Designing a minibinder against a bacterial cyclophilin TM1367-like domain-containing protein

Target sequence: MRLIMSVDGVDTCTIQVFEDKVPGIAKALREQLPQRSILQHGKIIGEMVFWTMPIVAPWENVMRTEEVGALRRKELGHARGSVCWYNPRQQFCVVYGDDLADEPLRISYIGEVIEGELELALAGHRNWLQQGQVVALRVEDAA

Starting binder: PSKEDRILEILREIVRIPDKAFEAKDKEYRSPENRGSKKAYEELVEFDYENVDFLSKVILFMLKL

Structure prediction before any mutation:
Amino acid sequence: MRLIMSVDGVDTCTIQVFEDKVPGIAKALREQLPQRSILQHGKIIGEMVFWTMPIVAPWENVMRTEEVGALRRKELGHARGSVCWYNPRQQFCVVYGDDLADEPLRISYIGEVIEGELELALAGHRNWLQQGQVVALRVEDAA
Amino acid sequence: PSKEDRILEILREIVRIPDKAFEAKDKEYRSPENRGSKKAYEELVEFDYENVDFLSKVILFMLKL
Repeated sequence: MRLIMSVDGVDTCTIQVFEDKVPGIAKALREQLPQRSILQHGKIIGEMVFWTMPIVAPWENVMRTEEVGALRRKELGHARGSVCWYNPRQQFCVVYGDDLADEPLRISYIGEVIEGELELALAGHRNWLQQGQVVALRVEDAA
Repeated sequence: PSKEDRILEILREIVRIPDKAFEAKDKEYRSPENRGSKKAYEELVEFDYENVDFLSKVILFMLKL
């Protein structure tokens, strides 16, 4: 399952969901998308953007946020492009760069950015400067 | 504009409210008396975390209207 993230009406990146690792989260997204919300920045956390959506989903593929970064650095040489779901705030979180603080929070590691990394980083920088862009998430149509 | 568009416009302004307060706290952290202080940094982190927690509740409430 692939998702399209758009910012202020402009498609920004494509996200691959790890359906084998997060089947319940993938089902919740498939059933409850598309949705729009307001994009926010993890200003203390680092190069991460997030938004809140009224989507109820289970905890799956759970680890600490620092463990997600460590896994990606081991496999890819960088932490950027991770996608996570944080149940307590119902937040969809996307990392756009490598500058990340350690955080003790547990989170579901649900996917990764597979296209549009540069466009995502530009959107993240604009969101760091001023929050409040409209973010949209939809399931990518099969071609 | 749709009801959803109006809600999103309101939420845009709401998520920006902490920006000035965060900027003020960040200035305090960067002051000579606080620079490099672990305690001051942890207070800034807690301030941001509390704002994000409150905002998530407001956003969830308003998106369901």

All structures and outcomes here are computed predictions, with no experiment behind them.

The first mutant combines D53→K and L63→K in the binder's second helix, where D53 forms a salt bridge with target R89 and L63 rests on target P54. It ranks far below the starting design. K63 keeps its contact and hydrogen-bonds to the backbone of target R36, but K53 only grazes R89. Replacing an attractive charge pair with two positive charges is the likely cost.

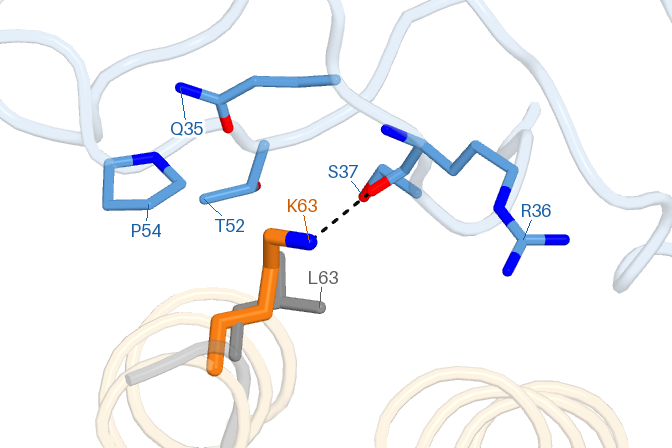
L63→K near target R36, T52 and P54, with the old side chain gray, the new one orange and target residues blue. Dashes in these pictures mark polar contacts in a single prediction; the text goes by what most predictions agree on, which may be fewer bonds.

Next come E4→D, L11→S and L60→M. Binder E4 pairs with target R36, L11 touches target I38, and L60 lies against target T52, P54 and Q90. The calculation strongly disfavors this mutant and cannot place it reliably. Serine probably gives up a useful hydrophobic contact, but no mutation can be singled out.

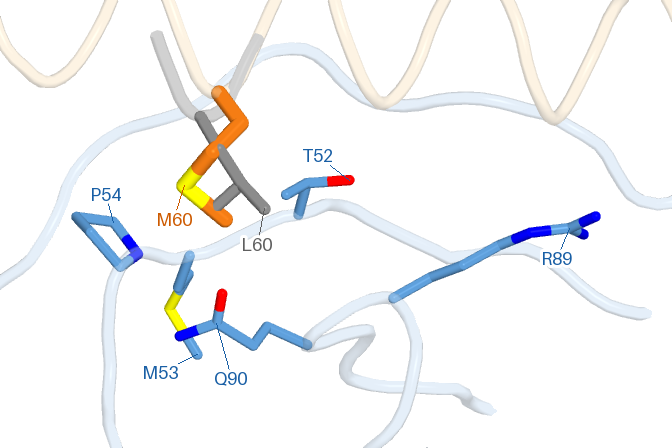
L60→M beside target T52, P54 and Q90.

Again from the starting design, E4→D is joined by F22→E and L44→I. Besides shortening the acid facing target R36, this changes F22, which covers target K43 and I44, and binder L44, which also meets target I44. The mutant scores far lower, and its docking is uncertain. A charged glutamate is plausibly a poor neighbor for the target's isoleucine.

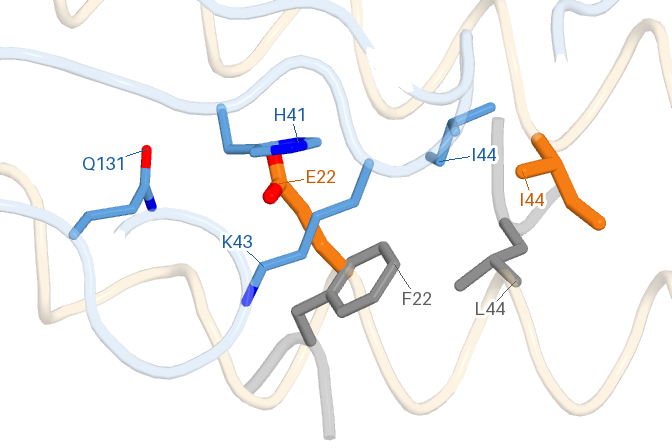
F22→E and L44→I near target K43 and I44.

The next mutant carries D19→Y, F22→Y and V45→I. Binder D19 hydrogen-bonds to target Q131, F22 touches target K43 and I44, and V45 touches target I44. It ranks lower. Y22 and binder I45 keep their partners, while Y19 spreads over target H41, K43, W128 and Q131, trading its old hydrogen bond for new ones to K43 and the W128 backbone. These richer contacts don't explain the drop.

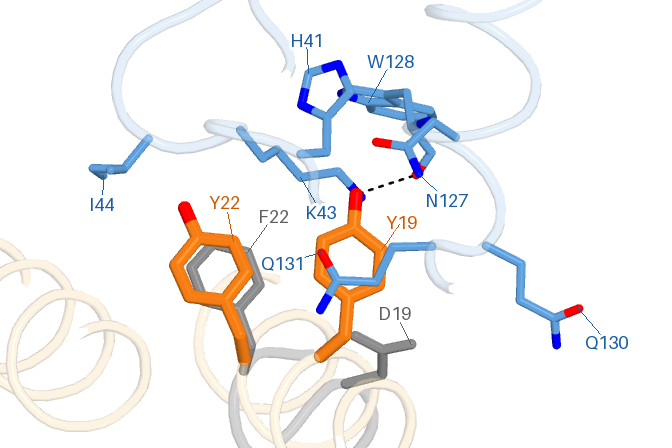
D19→Y and F22→Y near target H41, K43, I44, W128 and Q131.

Now take S2→W, R12→H and Y49→W. Binder S2 and Y49 only brush target R36 and R89, respectively, while R12 forms a salt bridge with target D8 and hydrogen-bonds to the target's G132 backbone. This scores below the running best. W2 finds no lasting partner, W49 leans on R89, and H12 holds G132 but loses D8. Histidine is shorter and mostly neutral, so the missing salt bridge is a reasonable suspect.

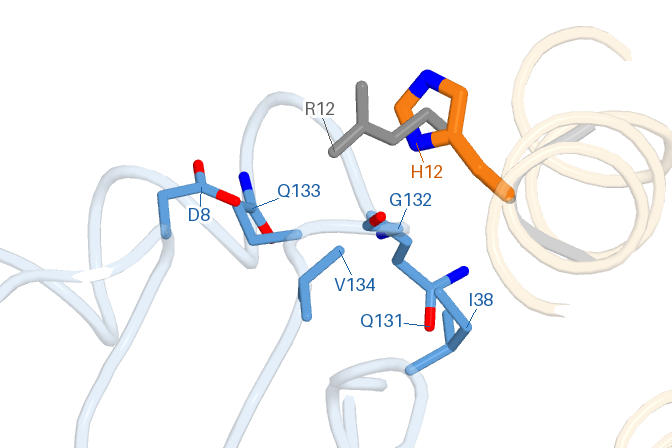
R12→H near target D8, G132 and V134.

R12→T is tried with R16→L and V52→Y. Binder R12 links target D8 and G132, R16 lies along target Q130 and Q131, bonding to the latter's backbone, and V52 sits against target F50 and R89. The mutant ranks much lower. T12 loses D8 and L16 hardly reaches the glutamines, while Y52 gives up R89 for target Q40 and a hydrogen bond to Q131. That gain probably cannot replace the polar contacts of the arginines.

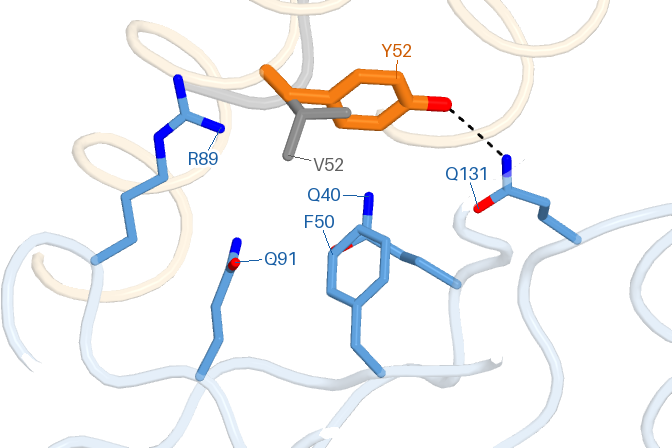
V52→Y among target Q40, F50, R89 and Q131.

V15→W and V45→I enlarge two valines, the first nestled against target I38, Q40 and Q131, the second against target I44. The calculation disfavors the pair heavily and finds no dependable binding mode. An earlier mutant with V45→I still docked, so the likelier problem is that tryptophan overfills the space at binder position 15.

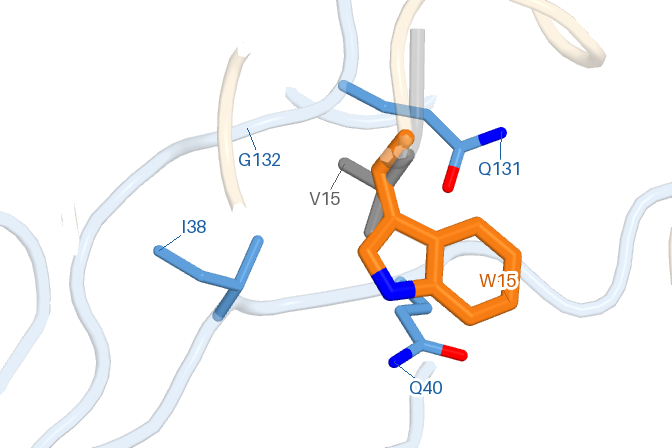
V15→W beside target I38, Q40 and Q131.

D5→S and L8→F alter the first helix, where D5 pairs with target R36 and L8 lies along target R36, S37 and I38. The result scores far below the running best. F8 additionally reaches target V134, but S5 makes no stable contact, and binder R12 loses its hydrogen bond to target G132. The lost charge pair, a nudge from the larger ring, or both could be responsible.

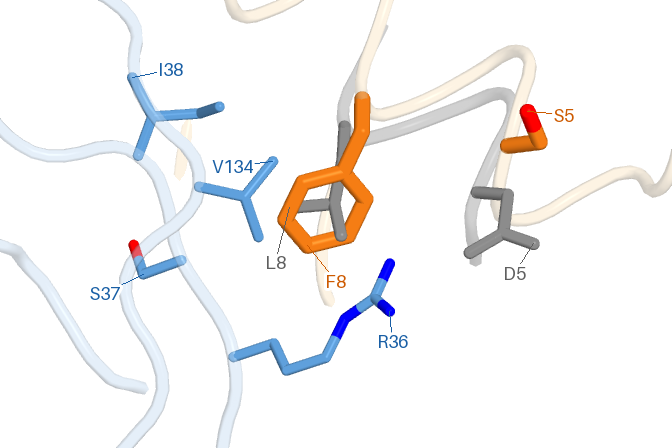
L8→F and D5→S near target R36, S37, I38 and V134.

L11→V and L60→A shrink the leucine on target I38 and the one on target T52, P54 and Q90. This ranks far lower. V11 still meets I38, whereas A60 scarcely reaches its former neighbors, suggesting that a methyl group leaves this patch underfilled.

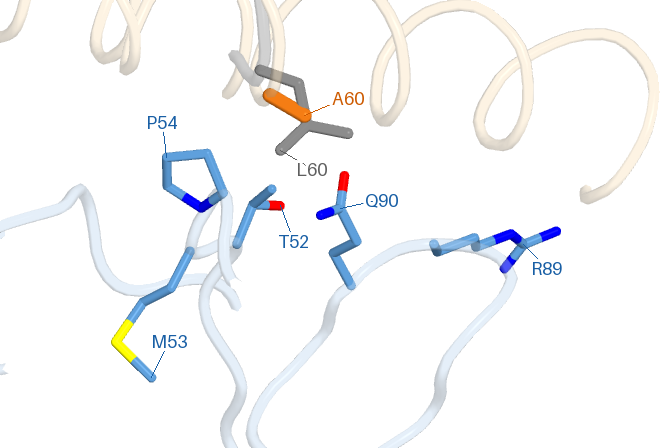
L60→A near target T52, P54 and Q90.

Then come E4→L, V15→I and L63→A. The original residues contact target R36, the target's I38, Q40 and Q131 cluster, and target P54, respectively. The mutant is strongly disfavored, with no trustworthy placement. Leucine cannot form a salt bridge, alanine offers less surface, and isoleucine may crowd position 15, so the cause remains open.

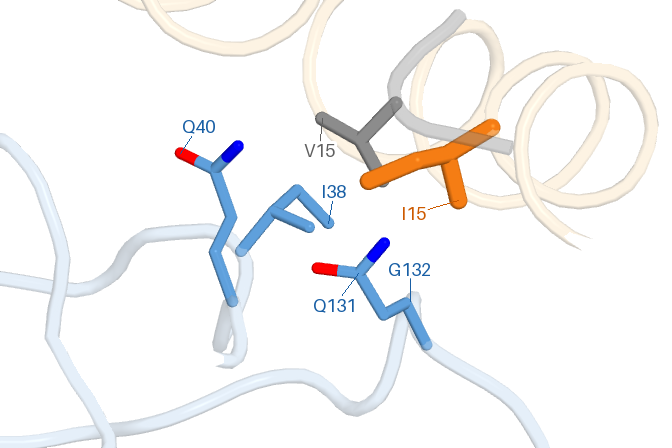
V15→I beside target I38, Q40 and Q131.

D19→N, L44→Y and Y49→F change a hydrogen-bond partner of target Q131, a neighbor of target I44, and a ring just within reach of target R89. Together they score far below the running best. N19 and Y44 keep their partners and F49 settles against R89, but binder F22 loses target K43 and I44. The bulkier Y44 may be displacing it.

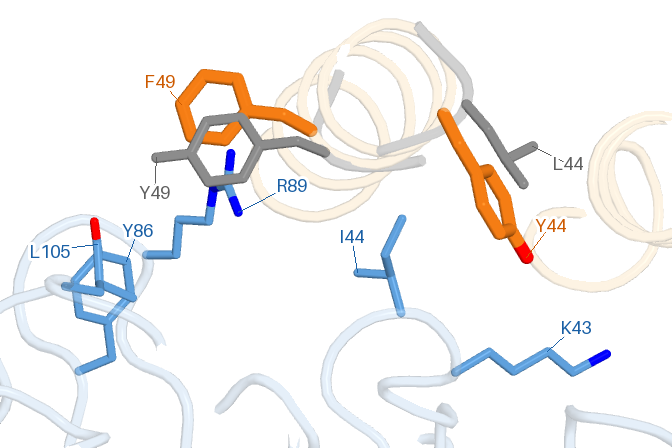
Y49→F and L44→Y near target K43, I44 and R89.

Y49→F returns with K64→V, changing the ring that skims target R89 and the lysine resting on target P54. The mutant ranks much lower. F49 makes fuller contact with R89, V64 keeps P54, and binder D19 replaces R16 in lying against target Q131. These modest shifts don't account for so large a fall.

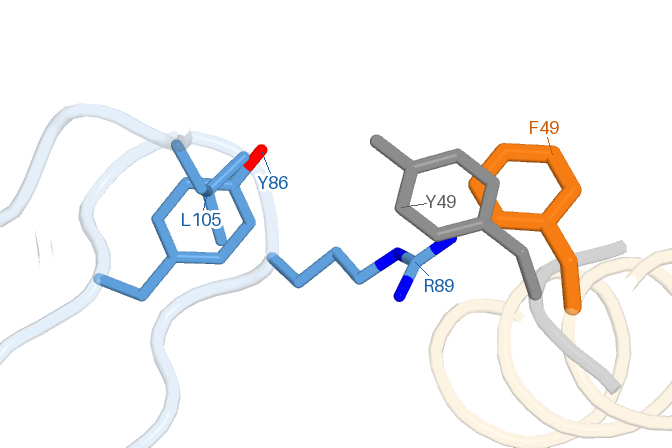
Y49→F near target Y86, R89 and L105.

Next are R12→M, F22→I and I59→E, at binder residues that engage target D8 and G132, target K43 and I44, and target T52, respectively. The calculation disfavors them by a wide margin. M12 touches target I38 and G132 without arginine's polar bonds, and E59 gains a hydrogen bond to T52. Binder I22 and V45 both lose target I44. The missing salt bridge and the uncovered isoleucine probably outweigh the gains.

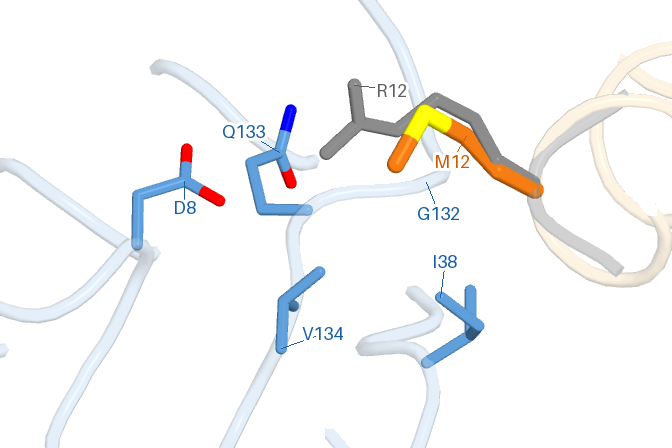
R12→M near target D8, I38 and G132.

L44→E and D48→N change two binder residues touching target I44, while L60→A trims the contact with target T52, P54 and Q90. The mutant scores far lower and cannot be docked with confidence. Removing hydrophobic surface at both ends of the second helix is a plausible cause.

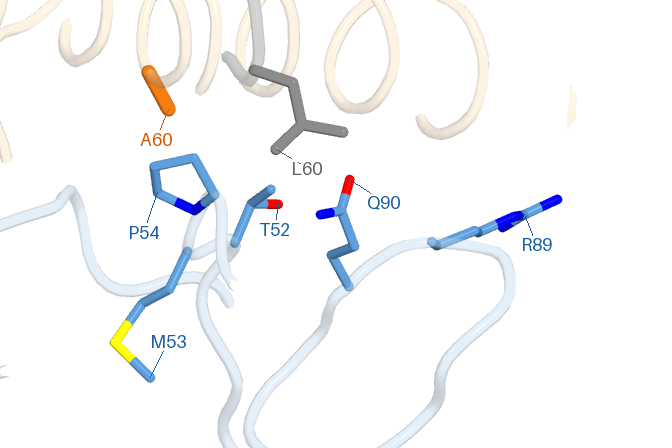
L60→A beside target T52, P54, R89 and Q90.

E23→K and L60→I follow. Binder E23 has no consistent target partner, and L60 contacts target T52, P54 and Q90. This mutant ranks higher, and both mutations carry forward into a new running best. K23 touches target W128 and hydrogen-bonds to the backbone of W128 and L129, while I60 keeps T52 and Q90 but releases P54. Binder R16 now hydrogen-bonds to target Q130, and D19 switches to the backbone of target Q131. Lysine can donate hydrogen bonds to backbone carbonyls, which glutamate cannot, so it may drive the gain, though neither mutation is tested alone.

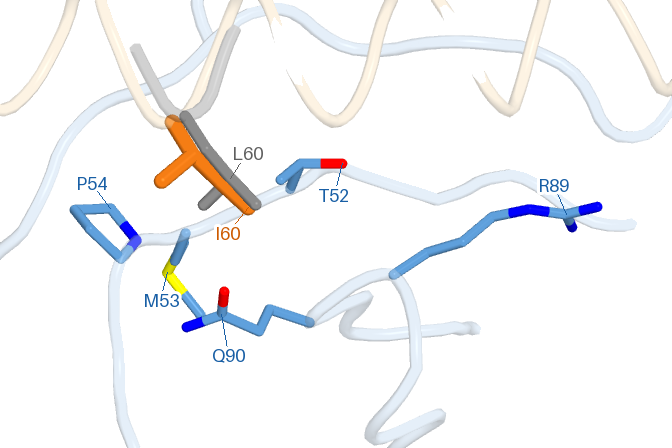
L60→I near target T52, P54 and Q90.

On that background come D5→R and D48→S. Binder D5 pairs with target R36, and D48 now touches target K43 and I44. The mutant scores far below the running best. R5 has no stable partner, S48 only skims I44, and the salt bridges from binder R12 to target D8 and binder D19 to target K43 disappear. Repulsion near R36 and lost surface near I44 could both contribute.

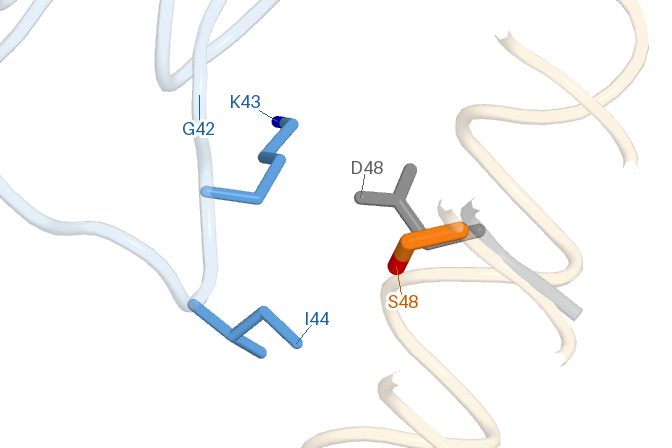
D48→S near target G42, K43 and I44.

R6→I, D48→Y and S56→A go onto the same running best. Binder R6 has no regular target contact, D48 meets target K43 and I44, and S56 touches target R89. The calculation favors this mutant, and all three mutations are kept. I6 stays off the interface and A56 retains R89. Y48 lies along the target loop from G42 to I45 and hydrogen-bonds to the backbone of H41 and G42, while binder Y49 gains target I45. Binder K23 loses its bond to target W128. Tyrosine likely helps by combining a broad ring with a hydroxyl, although its effect is not isolated.

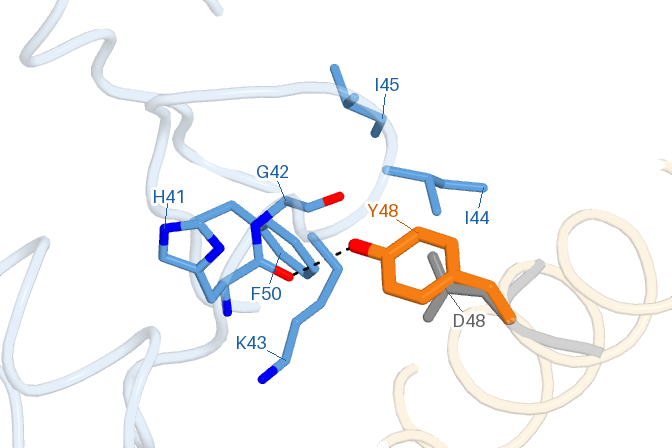
D48→Y along target H41, G42, K43, I44 and I45.

P18→A, V45→A and M62→L are tried on the updated running best. Of these binder residues, only V45 steadily touches the target, at I44. The mutant ranks far lower, without a reliable docked structure. Alanine may leave I44 less covered, or the other mutations may alter the binder's own shape.

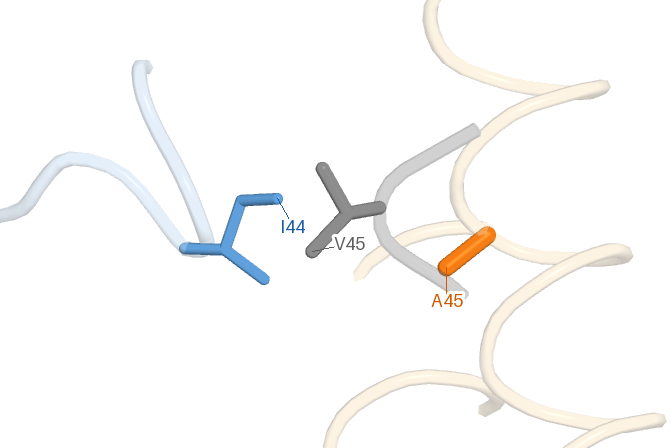
V45→A near target I44, with the mutant laid onto the earlier design's pose.

The best design overall carries R6→I, E23→K, D48→Y, S56→A and L60→I. It ranks far above the start, and its interface is predicted with confidence.

Final binder: PSKEDIILEILREIVRIPDKAFKAKDKEYRSPENRGSKKAYEELVEFYYENVDFLAKVIIFMLKL

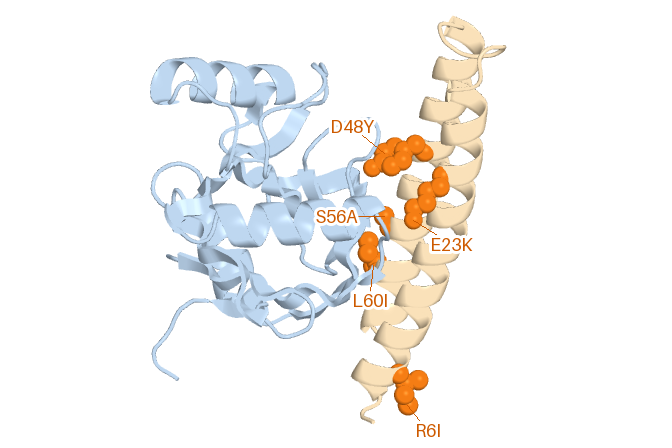
The final complex, with the target pale blue, the binder pale orange and side chains that differ from the start as orange spheres.

Since the mutations always come in groups, what the predictions favor is a pattern, with no single residue proven essential. Charge should complement the target: acids at binder positions 4 and 5 for target R36, at 19 for target K43 and at 53 for target R89, with arginine at 12 for target D8. Binder R16 and K23 supply long hydrogen-bond donors for the target stretch from L129 to Q131.

The predictions also favor well-fitted hydrophobic side chains. Binder L8, L11 and a compact V15 cover target I38. Binder F22, V45 and Y48 surround target I44, with the tyrosine also bonding to the loop's backbone, and binder Y49 reaches target I45 and E103. Binder V52 meets target F50, I59 and I60 cover target T52, and L63 and K64 rest on target P54.

The changes to avoid, on these predictions, are removing or reversing the paired charges, enlarging position 15, stripping hydrophobic cover from target I44, and shrinking position 60 to alanine. New contacts alone are a poor guide, since several mutants gain them and still rank lower.